The target is a bacterial GIY-YIG domain-containing protein.

Target sequence: MSWFVYIVECCDETLYCGITCDIARRLNEHNGTLSGGAKYTASRRPVRLVASAEVESRAEAARIEARIKKLPKRKKLNFIASLKQI

Starting minibinder: NEENLSPEELLEKMRRTFASMRRRMRRRGARGDLFRRLDEDEAEGARRLERLIAEGAPVEEVRAAAQEAYYQMADVEIAVVNQ

All structures and binding effects described here are predicted by computation, not measured at the bench.

## Round 1: p.Ile78Thr

Ile78, on the binder's third helix, rests against the target's Ile23, Ala24 and Leu49. With p.Ile78Thr in place, predicted binding is far weaker than for the running best, the starting design. No reliable complex emerges. Threonine is probably too small and polar for this hydrophobic patch, so isoleucine stays.

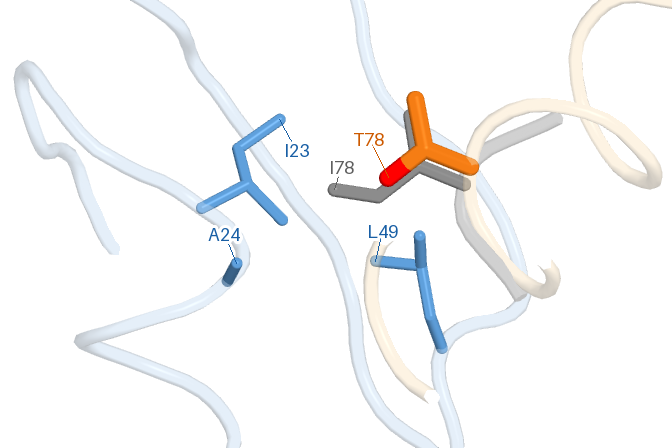
p.Ile78Thr overlaid on the earlier pose by target Ile23, Ala24 and Leu49, with the old side chain gray, the new one orange and target residues blue. Only one of the repeated predictions is pictured each time, with dashes for its possible hydrogen bonds; a bond that most other predictions lack is treated as absent in the text.

## Round 2: p.Glu77Asn

The binder's neighboring Glu77 lies against target Leu49, a strand residue, and hydrogen-bonds to its backbone. The computed verdict on p.Glu77Asn is a major setback, and it is dropped. The binder's placement becomes uncertain, perhaps because the shorter, uncharged asparagine cannot reach that backbone.

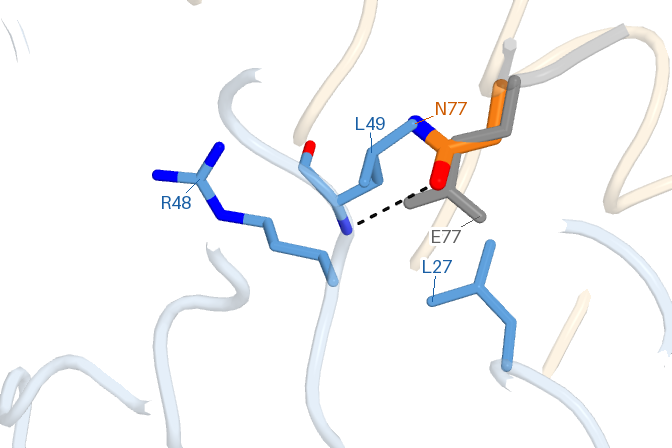
p.Glu77Asn with target Leu27, Arg48 and Leu49.

## Round 3: p.Tyr70Phe

Tyr70, also on the binder's third helix, leans on Thr33 in a target loop. Introduced into the running best, p.Tyr70Phe produces a large loss in predicted binding and is discarded. The model finds no convincing arrangement. Only a hydroxyl is removed, and it had no evident hydrogen bond to the target, so the contacts leave this unexplained.

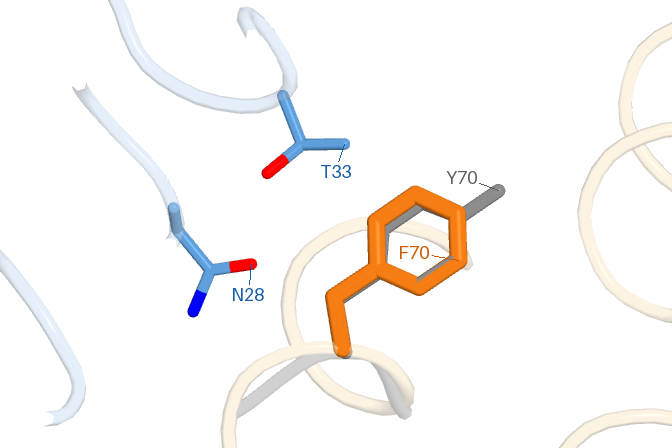
p.Tyr70Phe overlaid on the earlier pose by target Asn28 and Thr33.

## Round 4: p.Val81Leu

Near the binder's C-terminus, Val81 sits on the target strand at Leu49, Val50 and Ala51. If p.Val81Leu goes ahead, the running best is expected to be much the better binder, so valine remains. The variant does not dock convincingly. Leucine is also hydrophobic, but its extra length may not fit against the strand.

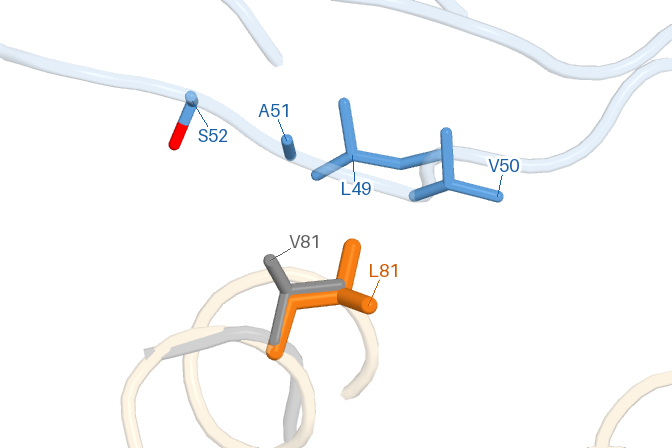
p.Val81Leu overlaid on the earlier pose by target Leu49, Val50, Ala51 and Ser52.

## Round 5: p.Gln67Leu

Earlier in the same binder helix, Gln67 touches the target loop at Thr33 and Leu34. With p.Gln67Leu, the binder's modelled hold loosens sharply, and the mutation is set aside. There is no trustworthy complex to inspect, but a loop with exposed backbone groups may prefer an amide to a hydrocarbon.

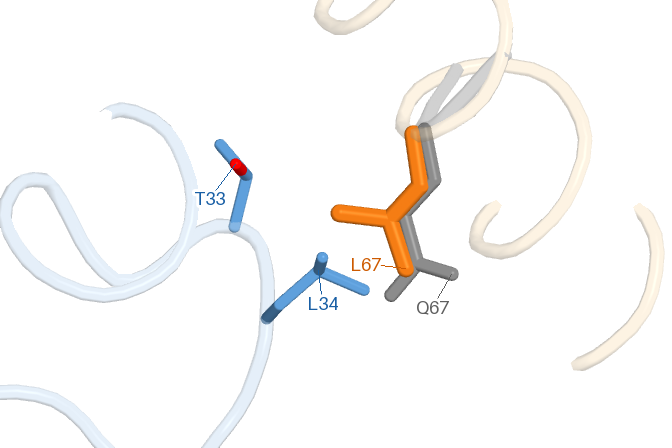
p.Gln67Leu overlaid on the earlier pose by target Thr33 and Leu34.

## Round 6: p.Tyr70Gln/p.Tyr71Ile

Binder Tyr70 contacts target Thr33, while Tyr71 covers target Ala24 and Arg25 and hydrogen-bonds to Asp22. With p.Tyr70Gln/p.Tyr71Ile in place, predicted binding is much weaker, and neither is kept. The binding mode is left unresolved. Both rings are gone, along with the hydroxyl available to Asp22, but the blame cannot be apportioned.

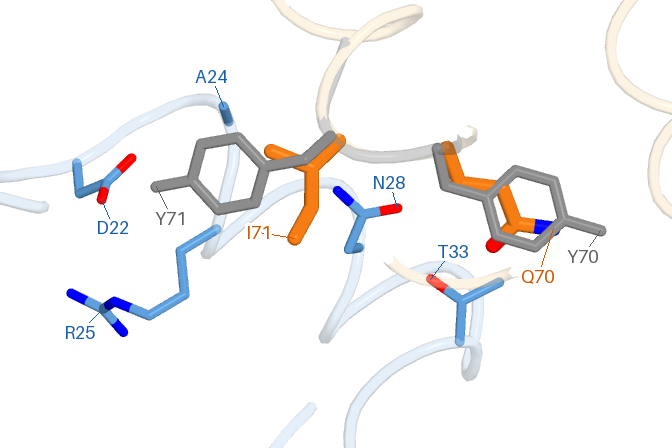
p.Tyr70Gln/p.Tyr71Ile overlaid on the earlier pose by target Asp22, Ala24, Arg25, Asn28 and Thr33.

## Round 7: p.Glu2Ser

Glu2, in the binder's N-terminal loop, only grazes target Thr33. In the prediction, p.Glu2Ser is a severe setback and goes no further. Again no dependable complex forms. So faint a contact hardly explains this; the starting design may simply be easy to unsettle, which argues for reading the preceding losses cautiously.

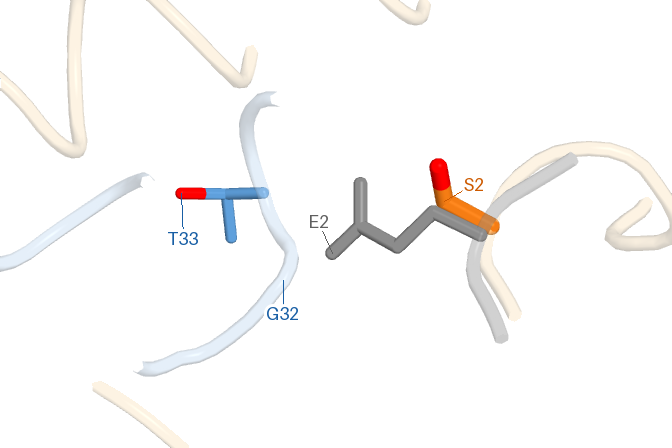
p.Glu2Ser with target Gly32 and Thr33.

## Round 8: p.Lys13Ala

Lys13, on the binder's first helix, has no persistent contact with the target. Introduced into the running best, p.Lys13Ala produces a gain in predicted binding and is carried forward. Ala13 is equally out of reach. Binder Arg27 replaces Arg28 near the like-charged target Arg48, and binder Gln67 stops packing against Thr33. These shifts do not explain the gain, though alanine might help by stabilizing the helix.

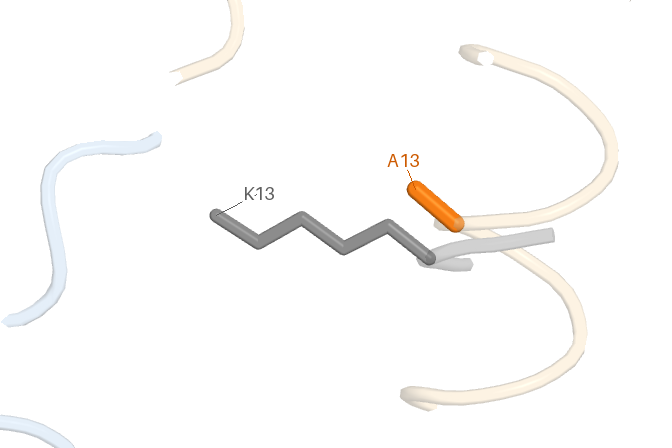
p.Lys13Ala, with no target residue near enough to draw.

## Round 9: p.Asp75Tyr

Asp75, on the binder's third helix, just brushes Ala24 on a target helix. With p.Asp75Tyr, the running best is predicted to be outperformed, and the variant takes its place. Tyr75 now packs against Ala24, whose methyl group probably suits a nonpolar surface better than a carboxylate.

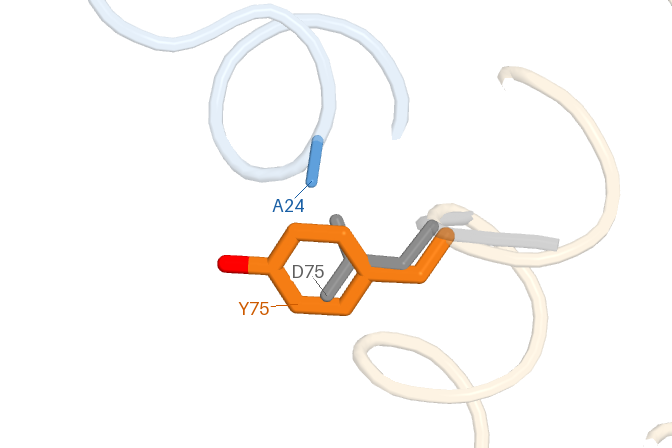
p.Asp75Tyr with target Ala24.

## Round 10: p.Ala74Ser

The binder's adjacent Ala74 also rests on target Ala24. With p.Ala74Ser, the computed hold on the target tightens, and the mutation is retained.

Ser74 hydrogen-bonds to target Asn28. Binder Tyr71 also reaches Asn28, Ile78 picks up target Leu27, and Asn82 bonds to target Ser52. Meanwhile, binder Gln67 loses its bond to the Thr33 backbone and its contact with Leu34, and Tyr70 leaves Thr33. Serine likely works by supplying a polar partner with little added bulk.

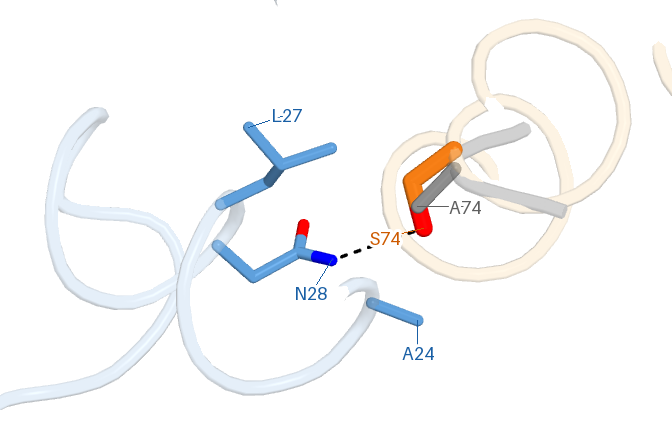
p.Ala74Ser with target Ala24, Leu27 and Asn28.

## Round 11: p.Gln67Ala/p.Ser74Pro

Binder Gln67 now lies against target Thr33, and Ser74 bonds to target Asn28. With p.Gln67Ala/p.Ser74Pro in place, predicted binding is far weaker, so both are rejected. No credible complex results. Proline removes the hydroxyl and tends to disrupt a helix, while alanine shortens the reach toward the loop; either could be responsible.

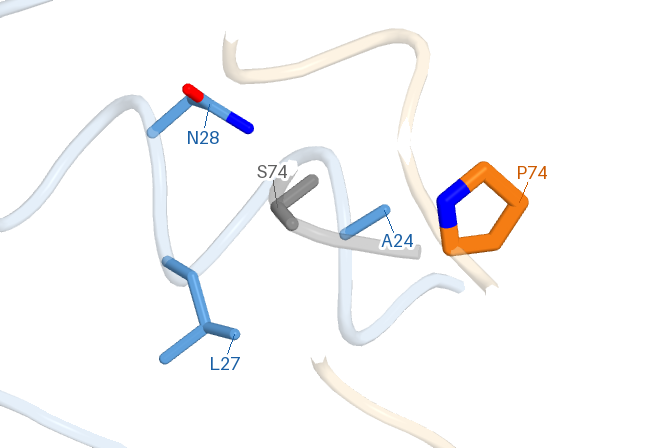
p.Ser74Pro overlaid on the earlier pose by target Ala24, Leu27 and Asn28.

## Round 12: p.Asn1Ser

The binder's first residue, Asn1, makes no lasting target contact. By the prediction, p.Asn1Ser is essentially a neutral change, and the running best stands. Ser1 is likewise unengaged, as one might expect of a polar exchange at a free terminus.

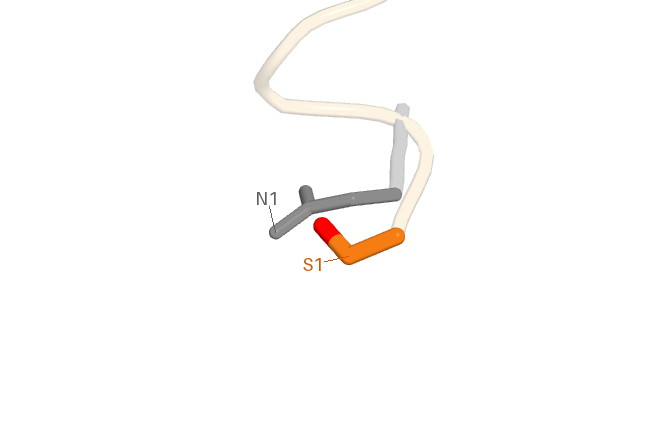
p.Asn1Ser, with no target residue near enough to draw.

## Round 13: p.Ser20Glu

Ser20, on the binder's first helix, does not consistently touch the target. Introduced into the running best, p.Ser20Glu produces a large loss in modelled binding and is abandoned. Glu20 finds no target partner, binder Arg24 and Arg27 now sit near the positive charge of target Arg48, and binder Ile78 loses target Leu27. The effect appears indirect, perhaps through disturbed packing within the binder.

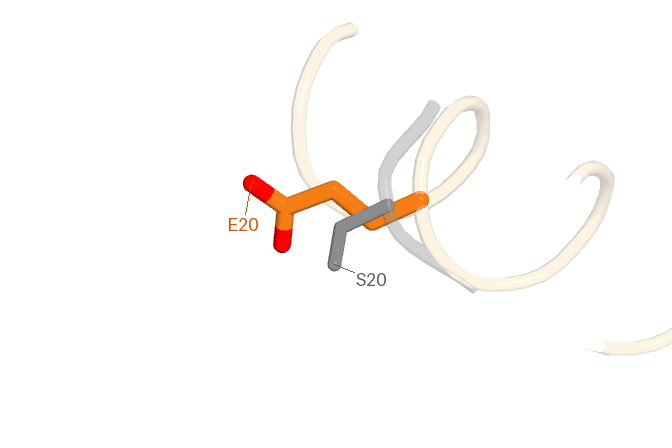
p.Ser20Glu, with no target residue near enough to draw.

## Round 14: p.Ile78Phe

Binder Ile78 is now nestled among target Ile23, Ala24, Leu27 and Leu49. If p.Ile78Phe goes ahead, the running best is expected to remain by far the better binder, so isoleucine is kept.

The ring reaches target Phe4 and retains Ile23 but gives up the rest of the patch. Binder Tyr71 loses Ala24, Val81 loses Val50, and Asn82 loses its bond to Lys84. Together with the threonine result, this suggests the site needs isoleucine's size and shape as well as its hydrophobicity.

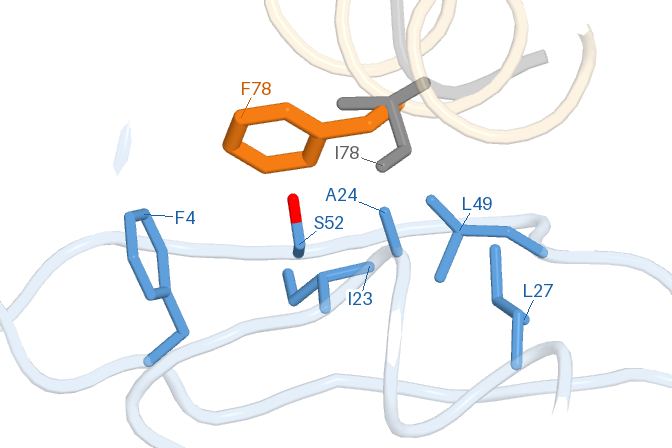
p.Ile78Phe with target Phe4, Ile23, Ala24, Leu27, Leu49 and Ser52.

## Round 15: p.Arg24Gln

From the binder's first helix, Arg24 lies against target Arg48 and hydrogen-bonds to the Leu49 backbone. With p.Arg24Gln, the predicted hold loosens, and the mutation is not adopted.

Gln24 still touches Arg48, but the backbone bond passes to binder Arg28, bringing its charge near Arg48. Binder Gln67 gains a bond to target Asn28, while the Tyr71–Asn28, Ile78–Leu27 and Asn82–Ser52 contacts disappear. Arginine's reach at position 24 seems worth having despite the neighboring positive charge.

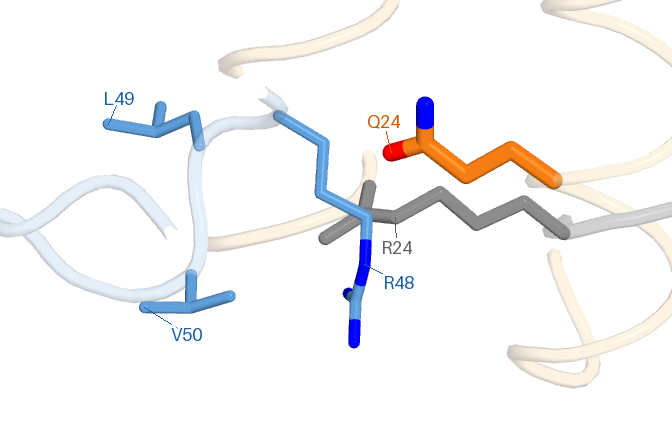
p.Arg24Gln with target Arg48, Leu49 and Val50.

## Round 16: p.Asp41Ala/p.Tyr75Leu

Asp41, on the binder's second helix, has no regular target contact, whereas Tyr75 sits on target Ala24. With p.Asp41Ala/p.Tyr75Leu in place, predicted binding is stronger, and both are carried forward.

Leu75 keeps the Ala24 contact, and Ala41 remains uninvolved. Binder Gln67 trades packing on Thr33 for a bond to its backbone and contact with Leu34, and Tyr70 returns to Thr33. Binder Arg24 loses its Leu49 bond, and Tyr71 leaves Asn28. Leucine may cover Ala24 more compactly and alanine may steady its own helix, but their contributions cannot be separated.

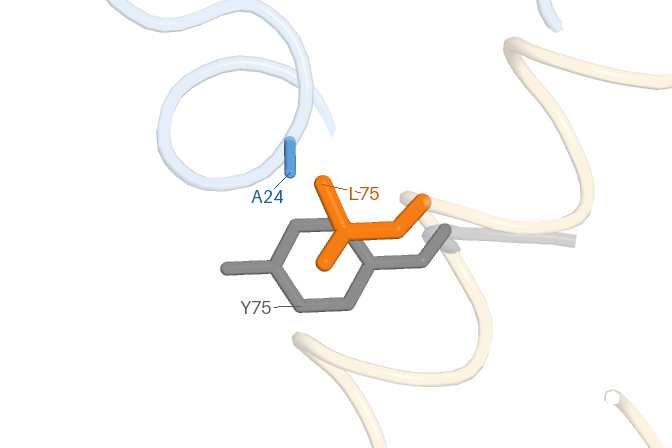
p.Tyr75Leu with target Ala24.

## Round 17: p.Asp33Glu

Asp33, also on the binder's second helix, forms no stable target contact. The computed result for p.Asp33Glu is roughly neutral, leaving the running best as it is. Glu33 preserves the charge and also stays clear of the target, which probably explains the lack of effect.

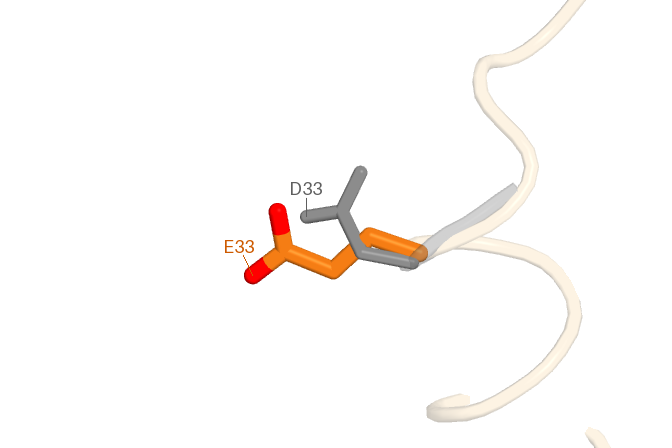
p.Asp33Glu, with no target residue near enough to draw.

## What the target wants

The best design overall comes from round 16 and carries p.Lys13Ala/p.Asp41Ala/p.Ala74Ser/p.Asp75Leu relative to the start. It is predicted to bind far better, with a confidently modelled interface.

Final minibinder: NEENLSPEELLEAMRRTFASMRRRMRRRGARGDLFRRLDEAEAEGARRLERLIAEGAPVEEVRAAAQEAYYQMSLVEIAVVNQ

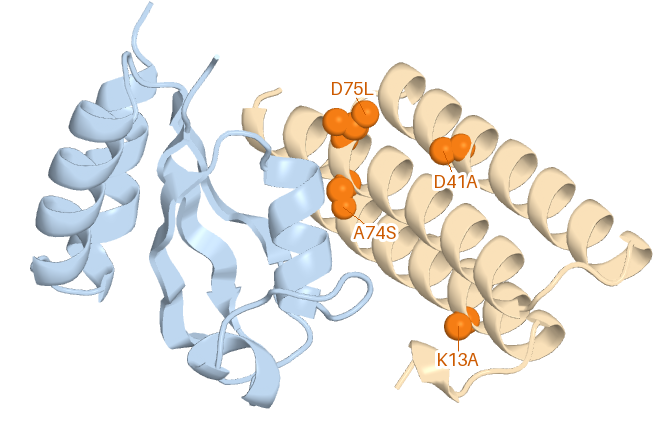
The final complex, with the target pale blue, the binder pale orange and side chains that differ from the start as orange spheres.

The predictions favor an interface carried by the binder's third helix, with closely fitted hydrophobic side chains at its center. Ile78 covers target Ile23, Ala24 and Leu49, Val81 lies on target Leu49 and Ala51, and position 75 offers target Ala24 a nonpolar surface, with leucine or tyrosine.

Around that center, they favor polar partners: binder Tyr71 for target Asp22, a small Ser74 for Asn28, Glu77 for the Leu49 backbone, Gln67 for the Thr33 backbone and Asn82 for Lys84. The binder's Tyr70 against target Thr33 and Arg24 against target Arg48 are also best kept.

They disfavor threonine or an aromatic ring at binder position 78, extra length at 81, a shorter neutral side chain at 77, leucine at 67 and glutamate at 20. Proline at 74 is suspect, though never tested alone. Positions with little or no target contact still deserve care, since they can shift predicted binding in either direction.